# Fitting a minibinder to an HNH nuclease domain protein

The target is an HNH nuclease domain-containing protein from *Mycoplasmopsis felis*, possibly just one domain of it.

Target sequence: MKINLDNALKLWRLRYGNESEIQDYTGKWIKRDHYEGSGISSDYVWNIDHLIPKSRGGGDNQDNLVICHVETNEEKADRTSWIGYDADGDWINLQINRKRIINQDTREVLYDPKWYKQKYRIQIRQTQQN

Starting minibinder, 63 residues: QNDDDDDDDDEAEIDAILDAAGQRAFELYMNDPSVSADNADVEFAYMEQFIELGLARWRRRRR

Here is the predicted structure of the unmutated complex.
Amino acid sequence: MKINLDNALKLWRLRYGNESEIQDYTGKWIKRDHYEGSGISSDYVWNIDHLIPKSRGGGDNQDNLVICHVETNEEKADRTSWIGYDADGDWINLQINRKRIINQDTREVLYDPKWYKQKYRIQIRQTQQN
Amino acid sequence: QNDDDDDDDDEAEIDAILDAAGQRAFELYMNDPSVSADNADVEFAYMEQFIELGLARWRRRRR
């Protein structure tokens, strides 16, 4: 998916606040100012992926948008099970499971779109117990 | 103990509230021309606004 620079940076702010660089779910490094549409060419270029690909019914909703390295996006493509690579070049056996990205060998959850919502869930329950 | 499954229903309803609020806040945040990546407070305000709408509905169900 291609989003203009302003909106891509809004998404970055939403996910990572003011961080200027982070590791994506494979461990590859990406830099905020190196969005694919920015014109910068580097080893830290990122774009926005669909967790569930459009070919499988995925949409542009917040829970389906993933910030990742351009190579991470290419490694995944429209697959739901694939091999990715970390920053050191070591491979990771990856799968989409219940709208999460997991390491198939260790079963570790590497990406869960619901992580950011957990604080609001707690807040809602506390407000209703007054 | 077997008659307290309201908490399970509450979890599903809260998750639905968060999904709806999150998506609507996301749409406003992403499409608001007055908002930039440097303006962190706006995301929280939109999210809070739509959480309150969902909470009003949830509170009516609990009464």
């Amino acid at each position: 998916m291609k989003i203009n620079l302003d909106n891509a940076l809004k998404l970055w702010r939403l996910r990572y606040g003011n961080e200027s660089e982070i590791q994506d779910y494979t461990g590859k490094w990406i830099k905020r100012d190196h969005y694919e549409g920015s014109g910068i060419s580097s080893d830290y270029v990122w774009n926005i992926d669909h967790l569930i690909p459009k070919s499988r019914g995925g949409g542009d909703n917040q829970d389906n948008l993933v910030i990742c390295h351009v190579e991470t996006n290419e490694e995944k493509a429209d697959r739901t099970s694939w091999i990715g690579y970390d920053a050191d070049g070591d491979w990771i056996n990856l799968q989409i499971n219940r709208k999460r990205i997991i390491n198939q060998d260790t079963r570790e959850v590497l990406y869960d779109p619901k992580w950011y919502k957990q604080k609001y869930r707690i807040q809602i329950r506390q407000t209703q117990q007054n | 103990q077997n008659d307290d499954d309201d908490d399970d229903d509450d979890e599903a309803e809260i998750d639905a509230i968060l999904d709806a609020a999150g998506q609507r806040a996301f749409e406003l945040y992403m499409n608001d021309p007055s908002v930039s990546a440097d303006n962190a407070d706006v995301e929280f305000a939109y999210m809070e606004q739509f959480i309150e709408l969902g909470l009003a509905r949830w509170r009516r169900r609990r009464r």

The site joins a helical stretch of the target from N7 to L14, a mixed segment from D60 to L65, and a helical, largely basic stretch from K114 to Q128. The binder faces it with two helices and their connecting loop. Nothing here has been assayed: every structure and every effect on binding is a model's prediction. Each trial mutates the incumbent, the best design so far.

## The two helices

Evaluate E11D, in helix 1: is it predicted to be a better binder, a worse one, or equivalent? Equivalent, so the starting design stays. The shorter acid loses its salt bridge to target R121. Meanwhile, binder E43 gains a hydrogen bond to target Y120 and binder F44 settles against target Q123, which may compensate.

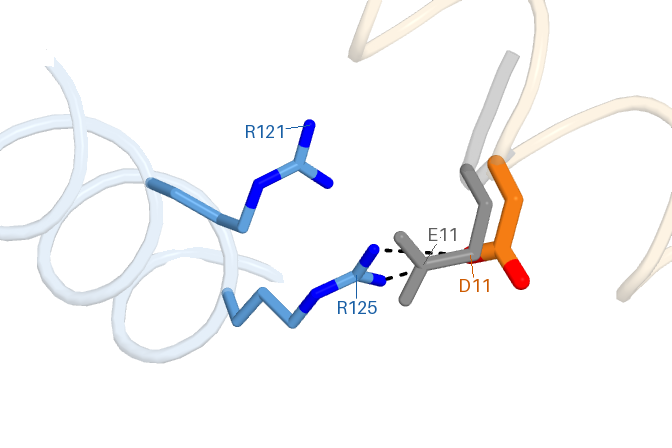
E11D near target R121 and R125, with the old side chain in gray, the new one in orange and target residues in blue. Here and below, any dashes link polar atoms that lie close in one sampled model; the text goes by what most predictions agree on, which may be fewer bonds.

Could you tell me whether M47Q, in helix 2, tends to improve or spoil predicted binding? It tends to improve it, and becomes the incumbent. Methionine rests against target Y120, whereas the more polar glutamine only grazes it. The contacts do not explain the gain.

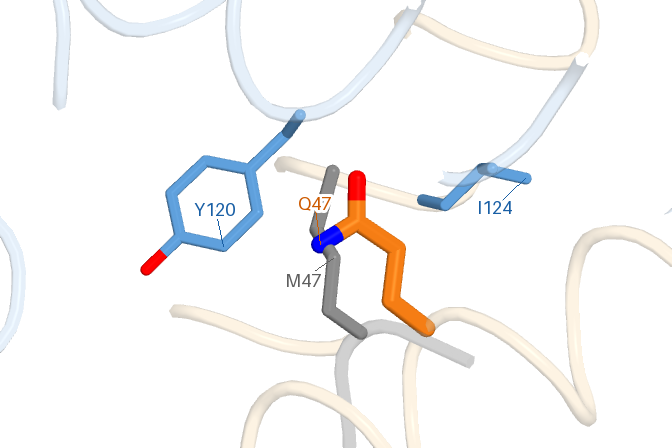
M47Q beside target Y120 and I124.

## The loop and its flanks

Does D38L/A40V undermine what the incumbent does well? No, it keeps pace in the prediction, but is not adopted. In the loop, L38 makes a backbone hydrogen bond to target R13 as binder A37 loses one. In helix 2, V40 reaches target L14 as well as R13, but binder Y29 loses its hydrogen bond to the backbone of target K10. These look like even trades.

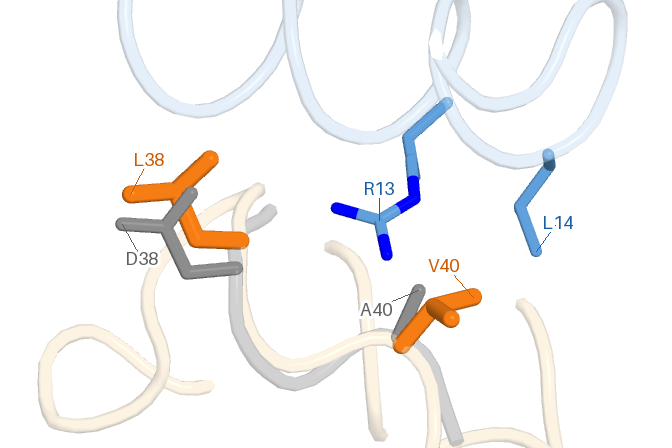
D38L/A40V beside target R13 and L14.

Would ordering Q1N/Y29W give us a better binder? No, a worse one is expected, and the model cannot place it reliably. Binder Q1 has no lasting target contact, while Y29, in helix 1, lies against target K10 and L14 and hydrogen-bonds with K10. That makes the bulkier tryptophan the likelier cause, though it is not tested alone.

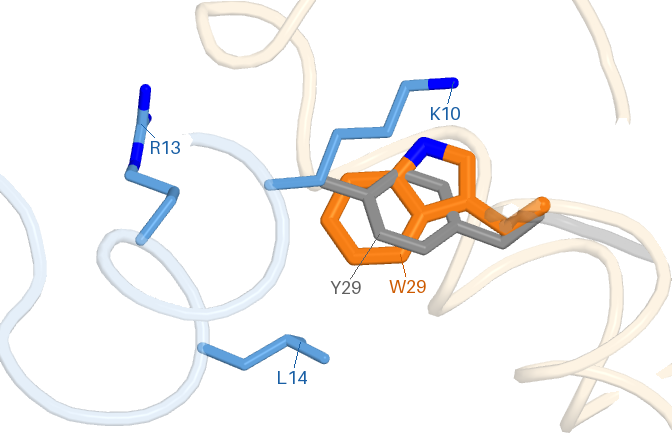
Y29W near target K10, R13 and L14.

How does Y29Q/A40F/E43R compare: better, worse or equivalent? Far worse, by prediction, with no dependable pose. It removes the ring that meets target K10 and L14, adds bulk where A40 meets target R13, and reverses the charge next to target L14. Crowding or repulsion on this basic surface is plausible, but the three effects cannot be separated.

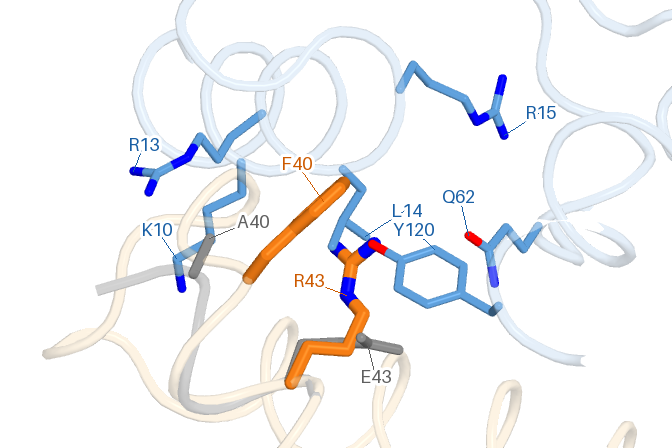
A40F/E43R laid onto the earlier design's pose, near target K10, R13, L14, R15, Q62 and Y120.

Does A37P/I51Q tend to improve or spoil modelled binding? It tends to spoil it. Proline preserves the loop's contacts with target L9, K10 and R13, but Q51, in helix 2, gives up isoleucine's contact with target I124. The binder shifts, and its Y29 and E43 leave target L14. Although new contacts form elsewhere, the lost nonpolar partner for I124 is a reasonable suspect.

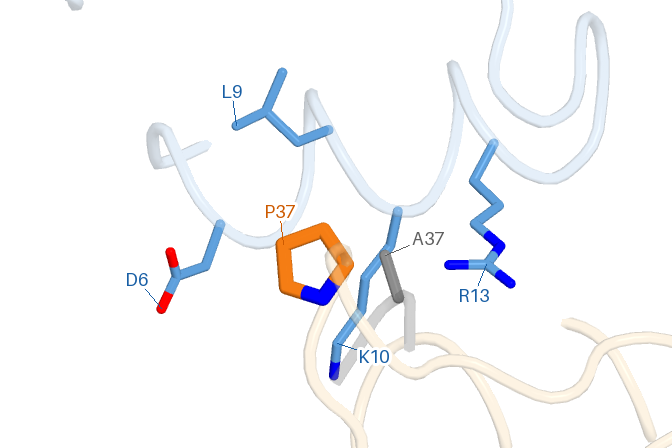
A37P beside target D6, L9, K10 and R13.

## The faces that meet target L14 and Y120

Does E43F/F44H, in helix 2, undercut the incumbent's predicted binding? No, it builds on it, and both mutations are carried forward. F43 meets target L14 as glutamate did, but offers a nonpolar ring, presumably a more suitable partner for leucine. H44 loses phenylalanine's packing against target Y120 and I124, so the gain may come from position 43, though only the pair is tested.

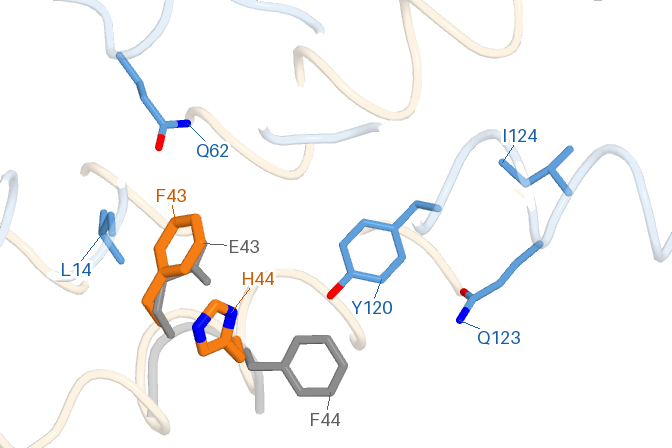
E43F/F44H near target L14, Q62, Y120, Q123 and I124.

Would D15E/F26H/Y29E, all in helix 1, buy us a better binder? No, it is predicted to be far worse, and its placement is uncertain. In the incumbent, D15 forms salt bridges with target K114 and R121, F26 nestles among target L11, L14, Q62 and L65, and Y29 covers target K10 and L14. Making both aromatic positions more polar probably weakens this leucine-rich contact, though the longer acid could also contribute.

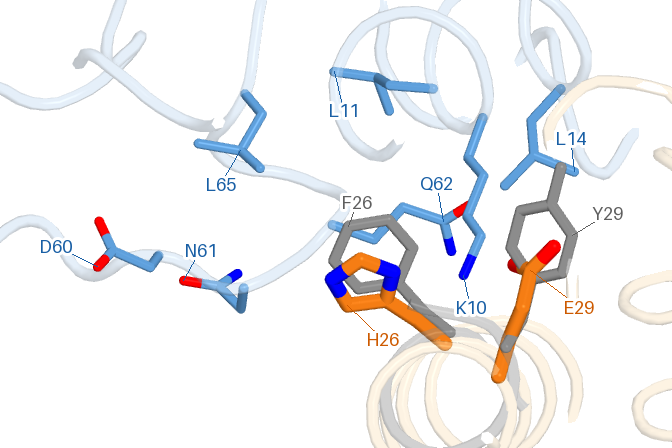
F26H/Y29E laid onto the earlier design's pose, near target K10, L11, L14, Q62 and L65.

Now evaluate L18I/Q47M: better, worse or equivalent? Better in the model, and it becomes the incumbent. In helix 1, I18 adds target K117 and Y120 to leucine's contacts with R121 and I124. M47 still packs against target Y120 but loses the hydrogen bond glutamine had acquired, while binder H44 gains hydrogen bonds to target K119 and Y120. This reverses an earlier gain's mutation, so either I18 outweighs a cost or the preference at 47 depends on its neighbors.

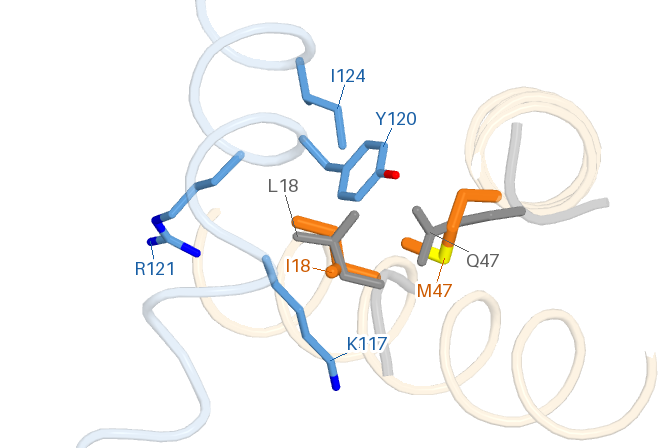
L18I/Q47M beside target K117, Y120, R121 and I124.

Is Y29W/A40T expected to help or harm binding? It is expected to harm it greatly. W29 still lies against target K10 and L14 but lacks tyrosine's hydrogen bond to the K10 backbone. T40 reaches target L14 as well as R13, while in the binder's loop V35 leaves target K10 and A37 loses its hydrogen bond to R13. Since similarly sized valine was tolerated at 40, suspicion again falls on tryptophan.

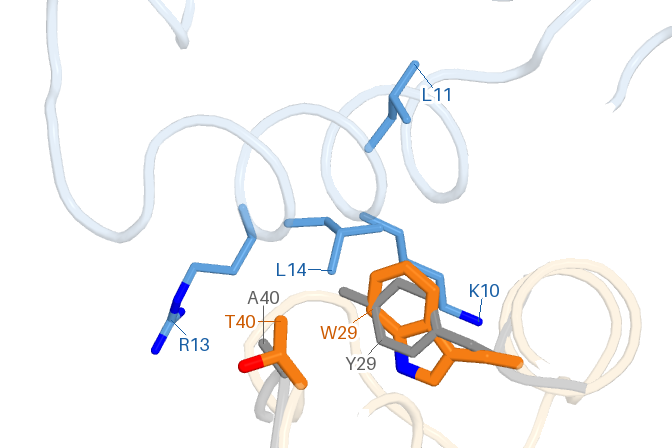
Y29W/A40T beside target K10, L11, R13 and L14.

## Helix 1 and its neighbors

Does I18T/Q23D/V35A undermine the incumbent? No, it builds on it in the prediction, and all three are kept. T18 retains target K117 and R121 but releases Y120 and I124. D23 brushes target N61, where glutamine had no stable contact, and A35 loses the loop's backbone hydrogen bond to target K10. Elsewhere, binder I14 gains target R121, binder D15 pairs with target K114, and binder F43 reaches target Y120. The gain may lie in this resettling, with no single mutation earning the credit.

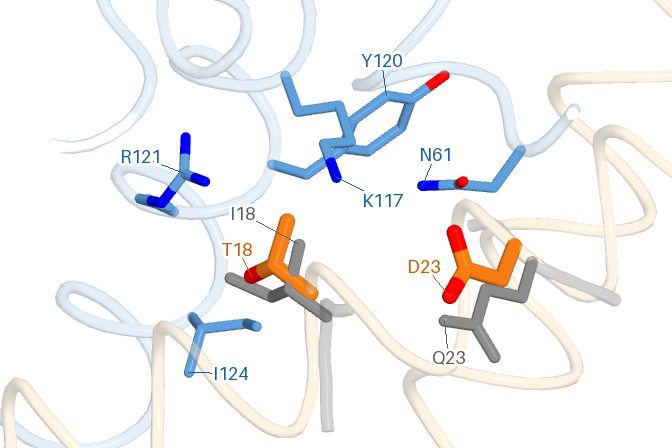
I18T/Q23D near target N61, K117, Y120, R121 and I124.

Should we order G22K/I51A for stronger binding? No, the model expects weaker binding. In helix 1, K22 forms a salt bridge with target D63, where glycine only skimmed Q62 and K117. But A51 keeps only target Y120, losing I124, and binder E11 and D15 lose their salt bridges to target R125 and K114. One new charge pair apparently cannot cover these losses.

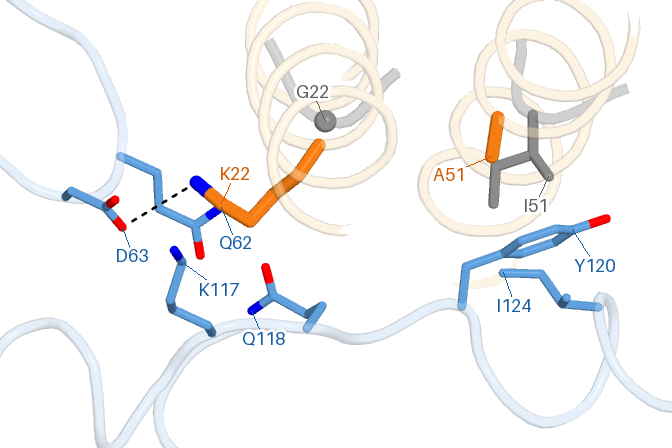
G22K/I51A near target Q62, D63, K117, Q118, Y120 and I124.

Where does D23E/Y29Q/F43D land: better, worse or equivalent? Far worse, by prediction, with no trustworthy pose. Lengthening the acid near target N61 is a modest change. The other mutations remove two rings that meet target L14, one also serving K10 and the other Y120. That loss of aromatic packing seems the likelier explanation.

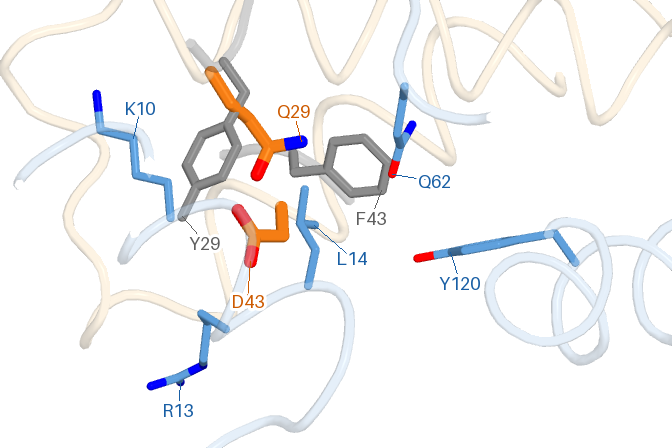
Y29Q/F43D laid near target K10, R13, L14, Q62 and Y120.

Can you say whether T18Y/H44F improves or spoils computed binding? It tends to spoil it. F44 trades histidine's hydrogen bond to target Y120 for packing against Y120, Q123 and I124. Y18 keeps target R121 but loses K117, and binder I14 leaves target R121 and I124. Although binder D23 gains polar contacts, the large ring at 18 may unseat this stretch of helix 1.

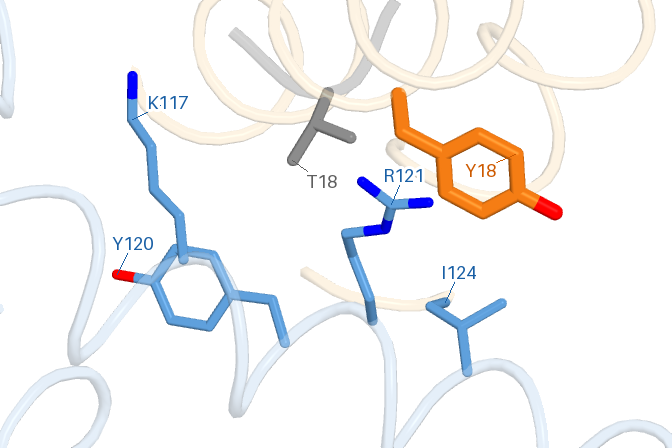
T18Y beside target K117, Y120, R121 and I124.

Does F26L/I51L erode the incumbent's predicted binding? Yes, severely. L51 preserves isoleucine's contacts with target Y120 and I124. L26, however, keeps only target Q62, losing L11, L14, N61 and L65. This points toward position 26, where leucine appears too small to span the surface that phenylalanine covers.

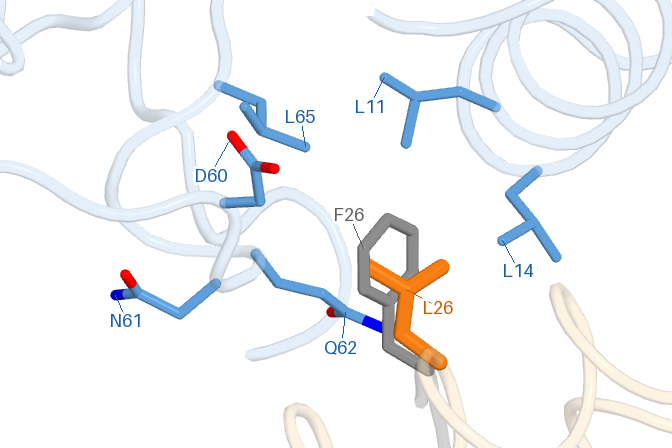
F26L near target L11, L14, D60, N61, Q62 and L65.

Would ordering E11Q get us a better binder? No, a far worse one is predicted. The incumbent's E11 forms a salt bridge with target R125, while neutral glutamine merely skims R121. Binder I14, D15 and T18 also lose contacts with target R121, K114 and K117, respectively. E11D kept the charge and was tolerated in the starting design even without a bridge, suggesting that negative charge matters here more than one particular pairing.

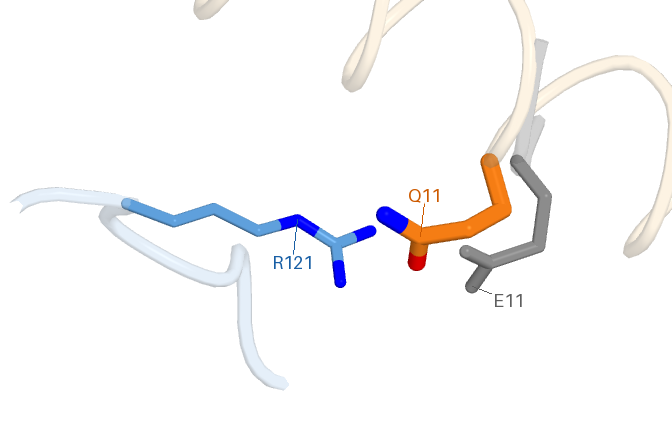
E11Q near target R121, with the old binder laid onto the new pose.

## What the target asks of a binder

The best design overall is the starting binder with L18T/Q23D/V35A/E43F/F44H, position 47 having returned to methionine. It is predicted to bind far better than the start, with a confidently modelled interface.

Its sequence: QNDDDDDDDDEAEIDAITDAAGDRAFELYMNDPSASADNADVFHAYMEQFIELGLARWRRRRR

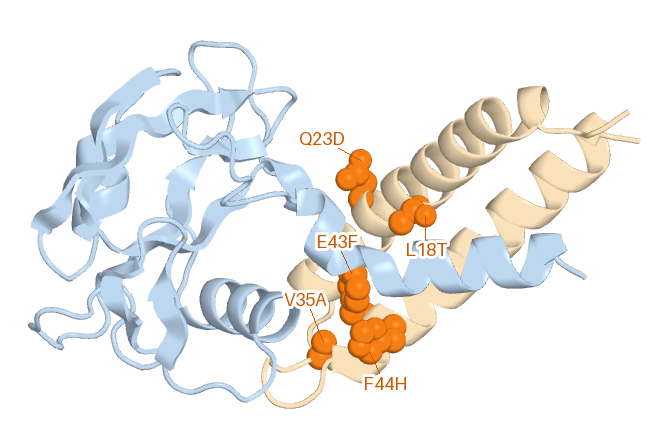
The whole final complex, with the target in pale blue, the binder in pale orange and side chains that differ from the start as orange spheres.

The predictions favor aromatic binder residues around target L14: F26, which also reaches target L11 and L65, Y29 beside target K10, and F43 extending to target Y120. Every variant replacing F26 or Y29 fares worse, though always with other mutations present.

Along the target's basic helix, they favor acids. Binder E11 meets target R125 and has the clearest single-mutation evidence, while binder D15 and D19 pair with target K114, K117 and R121. Nonpolar binder I14, I17 and I51 cover target I124. Beside target Y120, the favored design uses polar H44, and either methionine or glutamine can serve at binder position 47.

The predictions discourage neutralizing binder E11, putting a bulky ring at 18 or tryptophan at 29, shrinking 26, placing a charge at 43, and making 51 small or polar. Apart from the first, these cautions are inferred from combined mutations.